Q: The target is a PCRF domain-containing protein from Parasphingopyxis, and the binder is a nanobody, numbered sequentially along its chain. How does the starting design sit, before any mutation?
Target sequence: MEDERLARAIARIEQAVAKLAEIGPLAAPPGTPADDTARKAEFESLEKAHQDALDDRERTIAKLRADIADISALKDQEIARLQKELQAAPNTGVLTVPEAEHHALQQKYDQLRSTAESTLNGLDGIIGKVERAKNG
Starting design: EVQLLESGGGLVQPGGSLRLSCAASGRTFQFYTMAWFRQAPGKERELVSEIRPAGRTYYADSVKGRFTISRDNSKNTLYLQMNSLKPEDTAVYYCNAQELFDLYTPGYWGQGTLVTVSS

Folding the sequences together gives this model.
Amino acid sequence: MEDERLARAIARIEQAVAKLAEIGPLAAPPGTPADDTARKAEFESLEKAHQDALDDRERTIAKLRADIADISALKDQEIARLQKELQAAPNTGVLTVPEAEHHALQQKYDQLRSTAESTLNGLDGIIGKVERAKNG
Amino acid sequence: EVQLLESGGGLVQPGGSLRLSCAASGRTFQFYTMAWFRQAPGKERELVSEIRPAGRTYYADSVKGRFTISRDNSKNTLYLQMNSLKPEDTAVYYCNAQELFDLYTPGYWGQGTLVTVSS
Repeated sequence: MEDERLARAIARIEQAVAKLAEIGPLAAPPGTPADDTARKAEFESLEKAHQDALDDRERTIAKLRADIADISALKDQEIARLQKELQAAPNTGVLTVPEAEHHALQQKYDQLRSTAESTLNGLDGIIGKVERAKNG
Repeated sequence: EVQLLESGGGLVQPGGSLRLSCAASGRTFQFYTMAWFRQAPGKERELVSEIRPAGRTYYADSVKGRFTISRDNSKNTLYLQMNSLKPEDTAVYYCNAQELFDLYTPGYWGQGTLVTVSS
């Protein structure tokens, strides 16, 4: 149950990160001449919408980074707890099937963290390009 | 789907204490970032305290040292221990839950519980 929920959360992160990468930076509005008041107001509205979308992407990246840190910490806490339980329960001839499943789960967390960090770094690069273009 | 129900609010004298609870329905409570917000009359809602799934906590400066957030994952319950209460702590306190990696849901809010601090 918990492993299934974590796997779904990881899949949602991968989908969200892929969607953000697919969207890419919003193009800056073209240098449309402001030949009347109505067109100037429309241009300013487009610029605000563009900035709001960038801010939303930055919020999304920050949340993903924090959530990845939480998953990594949860995994480390579970490993430490299982290691303590293994040390406190003297060998009684019982085979530890959970250790193999624990190792597989650890590998899955490591794989997700690496993938998510790489994708987030790519999204940070896209946001930086957009910000430099707006300032340049 | 998650439903949140706050309790433990009431009237207390300055310097007193209260303990708020937030009961959550649903599974996998352990993967939610839980938070307390408050809204005083005529003011915007503000974050009071937050506890993340791995246990890291945050406190607003105005409550640091007086409030303690905690969670009991076996009971799906979030707590806020409020000590040394002041009149400026008077507000409706709201429970909030945000699932790890849920980017498209606005999160879940309780109905709130009123805390009044006055002599």

A: In the predicted complex, it sits on helices of the target, and three of its loops do the work. In CDR1, Phe31 rests on the target's Leu74. In CDR2, Arg52 forms salt bridges with target Asp67 and Asp70, Pro53 touches Asp70, and Ala54 lies against Asp70, Ala73 and Leu74 while its backbone hydrogen-bonds to Asp70 and Gln77. In CDR3, Glu99 pairs with target Arg5 and Leu100 contacts Asp67 and Asp70. Phe101 reaches Ile13, Asp67, Ile68 and Ile71, with a backbone hydrogen bond to Asp67, and Leu103 covers Thr60, Lys63 and Leu64. Everything here is computed, not measured: a structure prediction model supplies the poses, and its interface score decides whether a variant ranks higher or lower.

Q: The first round combines T28D/A54V/F101Y. What happens?

A: It ranks lower, so the starting design remains the running best. Thr28 has no steady target contact to lose, but Ala54 and Phe101 both do. The model gives no trustworthy placement for the new side chains. One possible reason is that Tyr101 brings a polar hydroxyl to a spot where Phe101 met Ile13, Ile68 and Ile71 of the target, though the three mutations can't be separated.

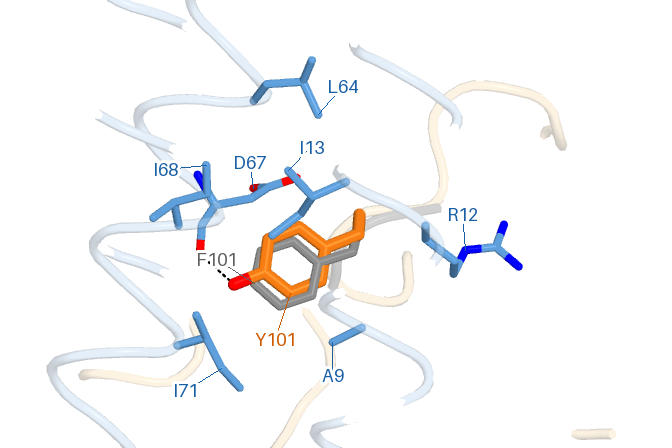
Close-up of F101Y, old side chain gray, new one orange and target residues blue, including Ile13, Asp67, Ile68 and Ile71. Only one of the repeated predictions is pictured each time, with dashes for its possible hydrogen bonds; a bond that most other predictions lack is treated as absent in the text.

Q: Next is L103F alone, on the same starting design. Does the larger ring matter?

A: It ranks about level, and the running best is unchanged. Leu103 touches target Thr60, Lys63 and Leu64, and Phe103 touches the same three. Both side chains are nonpolar, which probably explains why the swap is nearly neutral.

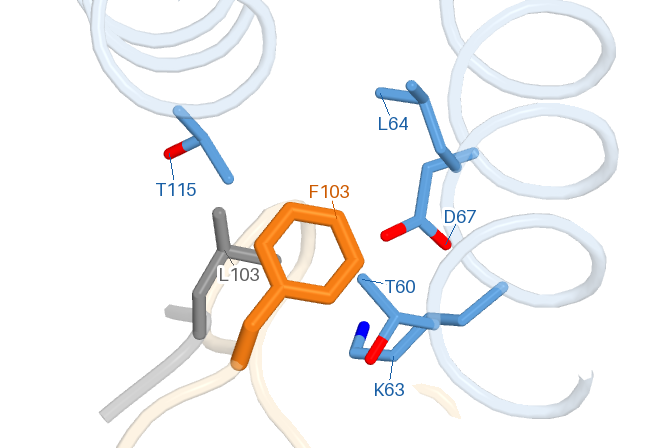
Close-up of L103F, with the old binder laid onto the new pose and target residues Thr60, Lys63 and Leu64 among those drawn.

Q: Then F31H/L100F/F101P, a mix of CDR1 and CDR3. How does it fare?

A: It ranks much lower and is not carried forward. Before the change, Phe31 meets target Leu74, Leu100 meets Asp67 and Asp70, and Phe101 fills its place among the isoleucines. Afterwards the predicted pose is too uncertain to read. Proline is rigid and much smaller than phenylalanine, so P101 may contribute, but no single mutation can be blamed.

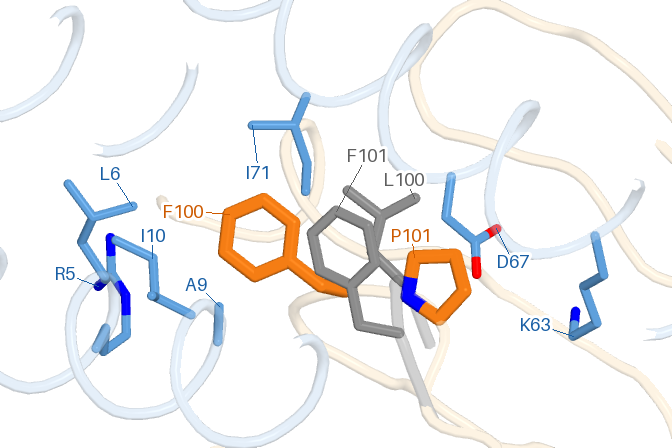
Close-up of F101P and L100F, with target residues Lys63, Asp67 and Ile71 among those drawn.

Q: The next round is R27I/R52G/E99D. What does the model make of it?

A: It ranks much lower, and the running best stays. Arg27 has no steady contact, whereas Arg52 bridges target Asp67 and Asp70, and Glu99 bridges Arg5 and hydrogen-bonds through its backbone to Lys63. No reliable new contacts can be listed. Glycine has no charge to offer the two aspartates, which is a likely part of the loss, with the other two mutations still confounding it.

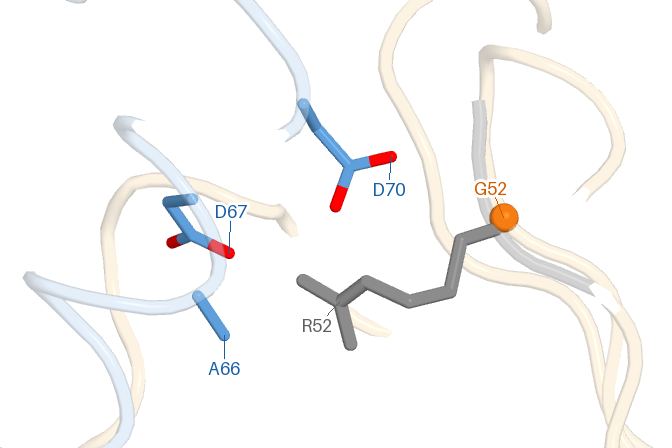
Close-up of R52G, the variant laid onto the earlier design's pose, with target residues Ala66, Asp67 and Asp70.

Q: What about Q30H/F31L/R52K/P53M?

A: This too ranks much lower, leaving the running best as it was. Lys52 keeps the positive charge that faces target Asp67 and Asp70, yet the model doesn't settle on a dependable pose. Leu31 is nonpolar but lacks the aromatic ring that Phe31 lays on Leu74, which may matter. With four mutations together, the cause stays open.

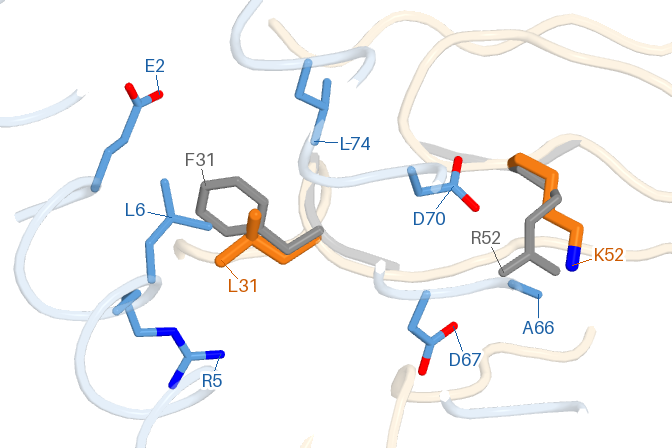
Close-up of R52K and F31L, the variant laid onto the earlier design's pose, with target residues Asp67, Asp70 and Leu74 among those drawn.

Q: And Y32F/F101R/L103M?

A: It ranks lower, and the starting design is still the running best. Tyr32 makes no steady contact, so attention falls on the two CDR3 positions. Arg101 puts a charge where Phe101 met target Ile13, Ile68 and Ile71, a plausible problem, but the variant's contacts can't be read with any confidence.

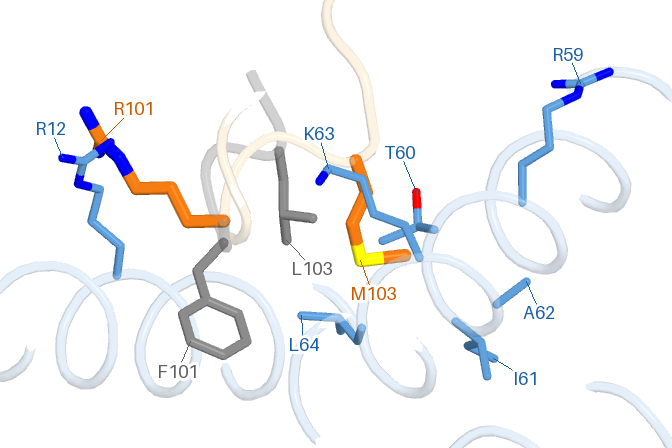
Close-up of F101R and L103M, the variant laid onto the earlier design's pose, with target residues Thr60, Lys63 and Leu64 among those drawn.

Q: Now R52V by itself. What does it do?

A: It ranks much lower, so it is dropped. Because nothing else changes, the loss belongs to this position. Arg52 touches target Ala66 and Asp70 and bridges both Asp67 and Asp70; valine is uncharged and can't form those salt bridges. That is the likeliest reason, although the new pose itself is unclear.

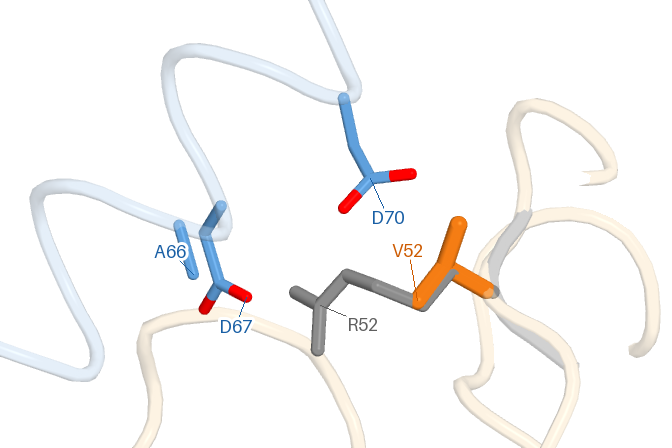
Close-up of R52V, the variant laid onto the earlier design's pose, with target residues Ala66, Asp67 and Asp70.

Q: How about R52Y/A54S/E99N/F101P?

A: It ranks much lower, and the running best holds. All four positions contact the target beforehand, and none has a confident placement afterwards. Tyr52 and Asn99 each remove a charge that formed salt bridges, with target Asp67 and Asp70 in one case and Arg5 in the other. That probably hurts, but the share of each mutation is unknown.

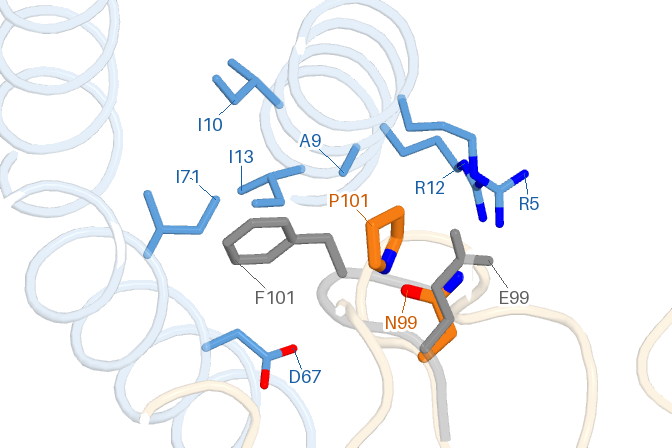
Close-up of F101P and E99N, the variant laid onto the earlier design's pose, with target residues Arg5, Ile13, Asp67 and Ile71 among those drawn.

Q: Then comes R52G/L100T/F101E. Where does it land?

A: Much lower in rank, so nothing is carried forward. Arg52's positive charge disappears, and Glu101 adds a negative one at a position whose backbone bonds to target Asp67. Extra negative charge near aspartates is likely unfavorable. Thr100 also replaces a larger nonpolar side chain, and the model offers no firm pose with which to sort out the effects.

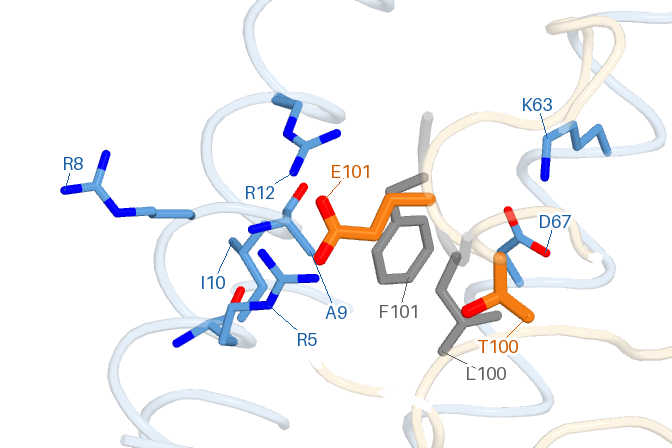
Close-up of F101E and L100T, the variant laid onto the earlier design's pose, with target residues Arg5, Lys63 and Asp67 among those drawn.

Q: Next, F101L alone on the starting design. What changes?

A: It ranks higher and becomes the running best. The backbone hydrogen bond to target Asp67 survives, while the side chain exchanges Ile13, Asp67 and Ile68 for Lys108, Gln111 and Leu112, keeping Ile71. The binder shifts as well: Phe31 gains Ala104, Glu99 now bridges Lys108, and Leu100's backbone bonds to Lys108. Leucine is nonpolar but smaller than phenylalanine, which may let the loop settle in this new position.

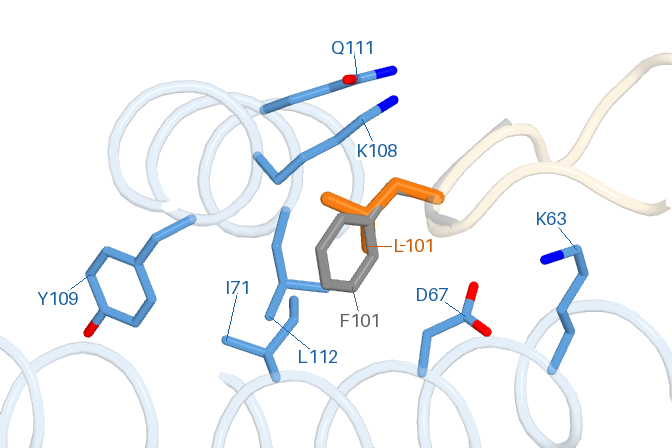
Close-up of F101L, with the old binder laid onto the new pose and target residues Asp67, Ile71, Lys108 and Leu112 among those drawn.

Q: With Leu101 in place, the next round is T28D/F31W/L103I/T105G. What follows?

A: It ranks higher, and all four mutations join the running best. Asp28 now contacts target Lys108, where opposite charges plausibly help. Trp31 keeps Leu74 and Lys108 and adds Leu112, giving up Ala104 and Leu105. Ile103 keeps Lys63 and Leu64 and swaps Thr60 and Thr115 for Thr119. Position 105 has no steady contact before or after. The pose moves again, with Pro53 gaining Leu74 while Ala54 loses its bond to Gln77, so the credit can't be divided.

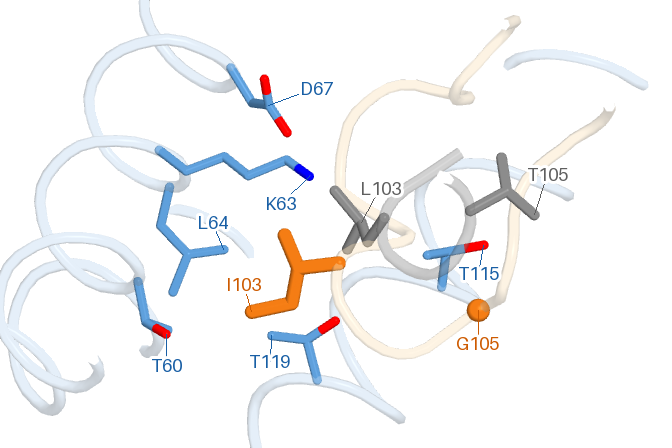
Close-up of L103I and T105G, with target residues Lys63, Leu64, Thr115 and Thr119 among those drawn.

Q: On that design, D28G/Y32N/L100A/I103L. How does it rank?

A: Much lower, and it is set aside. This time the contacts are readable. Gly28 loses target Lys108, Ala100 loses Asp70 but keeps Asp67 and Ile71, and Leu103 trades Thr119 for Ala16. Trp31 leaves Lys108 and Leu112 for Arg5, and Glu99 switches its salt bridge from Lys108 to Arg8. Losing Asp28's charge probably weakens the hold on Lys108, though four mutations share the result.

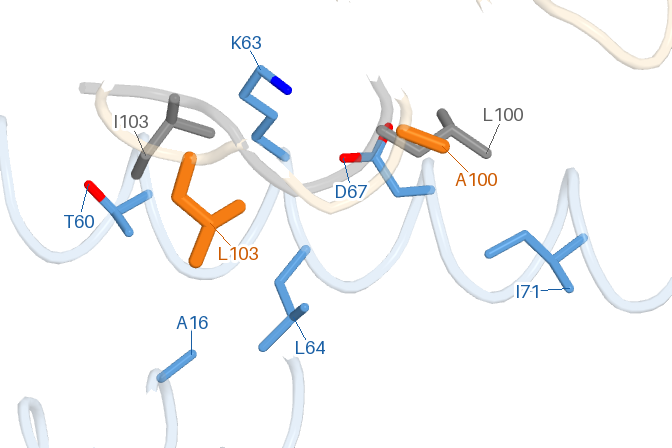
Close-up of I103L and L100A, with the old binder laid onto the new pose and target residues Ala16, Lys63, Leu64 and Asp67 among those drawn.

Q: And R52K/L100A/Y104L?

A: It ranks much lower, so the running best stays. Lys52 again preserves the charge toward target Asp67 and Asp70, Ala100 shrinks a side chain that touches Asp67, Asp70 and Ile71, and Leu104 replaces a tyrosine resting on Thr119. The smaller Ala100 likely covers less of the target, but the pose is too doubtful to confirm it.

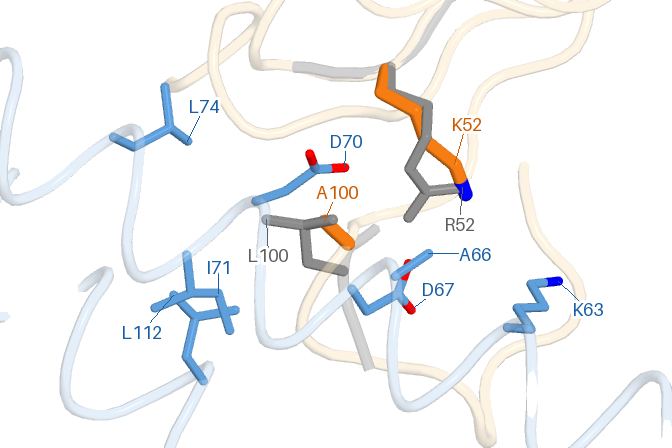
Close-up of R52K and L100A, the variant laid onto the earlier design's pose, with target residues Asp67, Asp70 and Ile71 among those drawn.

Q: What of R27Y/D28G/L101Q/Y104R?

A: Much lower again, with no change to the running best. Leu101 had been lying against target Ile71, Thr115 and Ala116, its backbone bonded to Asp67 and Thr119. Gln101 is polar, a probable mismatch for the nonpolar part of that surface. Gly28 also gives up the contact with Lys108, and no sound new pose emerges to weigh the two.

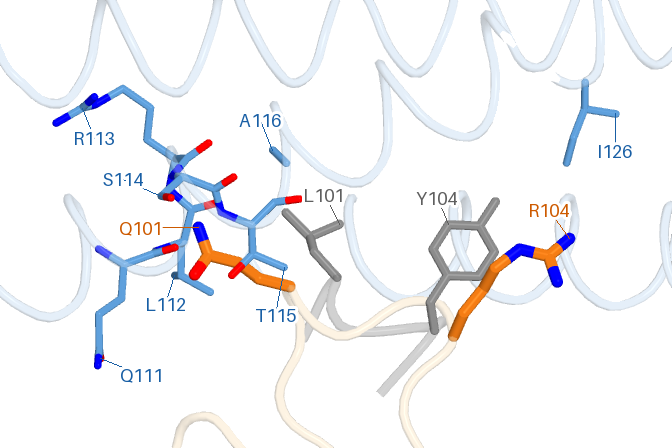
Close-up of L101Q and Y104R, the variant laid onto the earlier design's pose, with target residues Leu112, Thr115 and Ala116 among those drawn.

Q: Then Q30S/Y32F/D102N, on the same running best?

A: It ranks higher, and all three mutations are kept. Ser30 hydrogen-bonds to target Lys108, where Gln30 had only grazed Leu74. Asn102 sits more firmly on Thr115 than Asp102 did, and Phe32 loses a marginal touch on Lys108. Elsewhere, Trp31 gains Leu105 and the backbones of Ala54 and Glu99 bond to Gln77 and Lys63, while Glu99 loses its salt bridge to Lys108. Ser30's new polar contact may help, but the three are not tested apart.

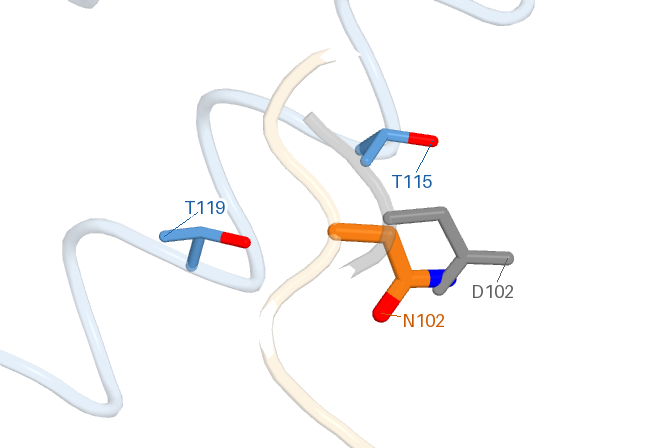
Close-up of D102N, with target residues Thr115 and Thr119.

Q: Which design is best overall, and how does it hold the target?

A: The last running best is the overall best, and it ranks much higher than the starting design, with a confidently predicted interface. Asp28 forms a salt bridge with target Lys108, beside Ser30's hydrogen bond. Trp31 spans Leu74, Leu105, Lys108, Tyr109 and Leu112. Arg52 still bridges Asp67 and Asp70, and Glu99 hydrogen-bonds to Gln111 and Thr115.
Final design: EVQLLESGGGLVQPGGSLRLSCAASGRDFSWFTMAWFRQAPGKERELVSEIRPAGRTYYADSVKGRFTISRDNSKNTLYLQMNSLKPEDTAVYYCNAQELLNIYGPGYWGQGTLVTVSS

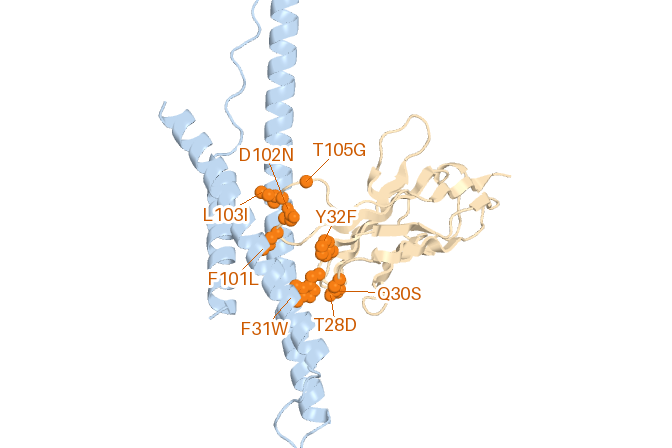
The whole final complex, target pale blue and binder pale orange, with the side chains that differ from the start as orange spheres.

Q: So what does this target want from a binder?

A: The predictions favor arginine at 52, facing target Asp67 and Asp70. Valine alone ranks much lower there, and every mixture with glycine, lysine or tyrosine does too, so positive charge by itself may not be enough. They favor leucine at 101, the one isolated gain; tyrosine, proline, arginine, glutamate and glutamine all sit in lower-ranking mixtures. Position 103 wants a nonpolar side chain and tolerates leucine or phenylalanine about equally, with isoleucine in the best design.

The rest is less certain, because those mutations came in groups. Tryptophan at 31 suits the patch around Leu74 and Leu112, while histidine and leucine appear only in losing mixtures. Asp28 and Ser30 look useful near Lys108, and Asn102 near Thr115. Keeping Ala54, Glu99 and Leu100 looks prudent, since every mixture that changes them ranks lower. What to avoid, on these predictions, is losing Arg52 or putting charged or polar side chains at 101.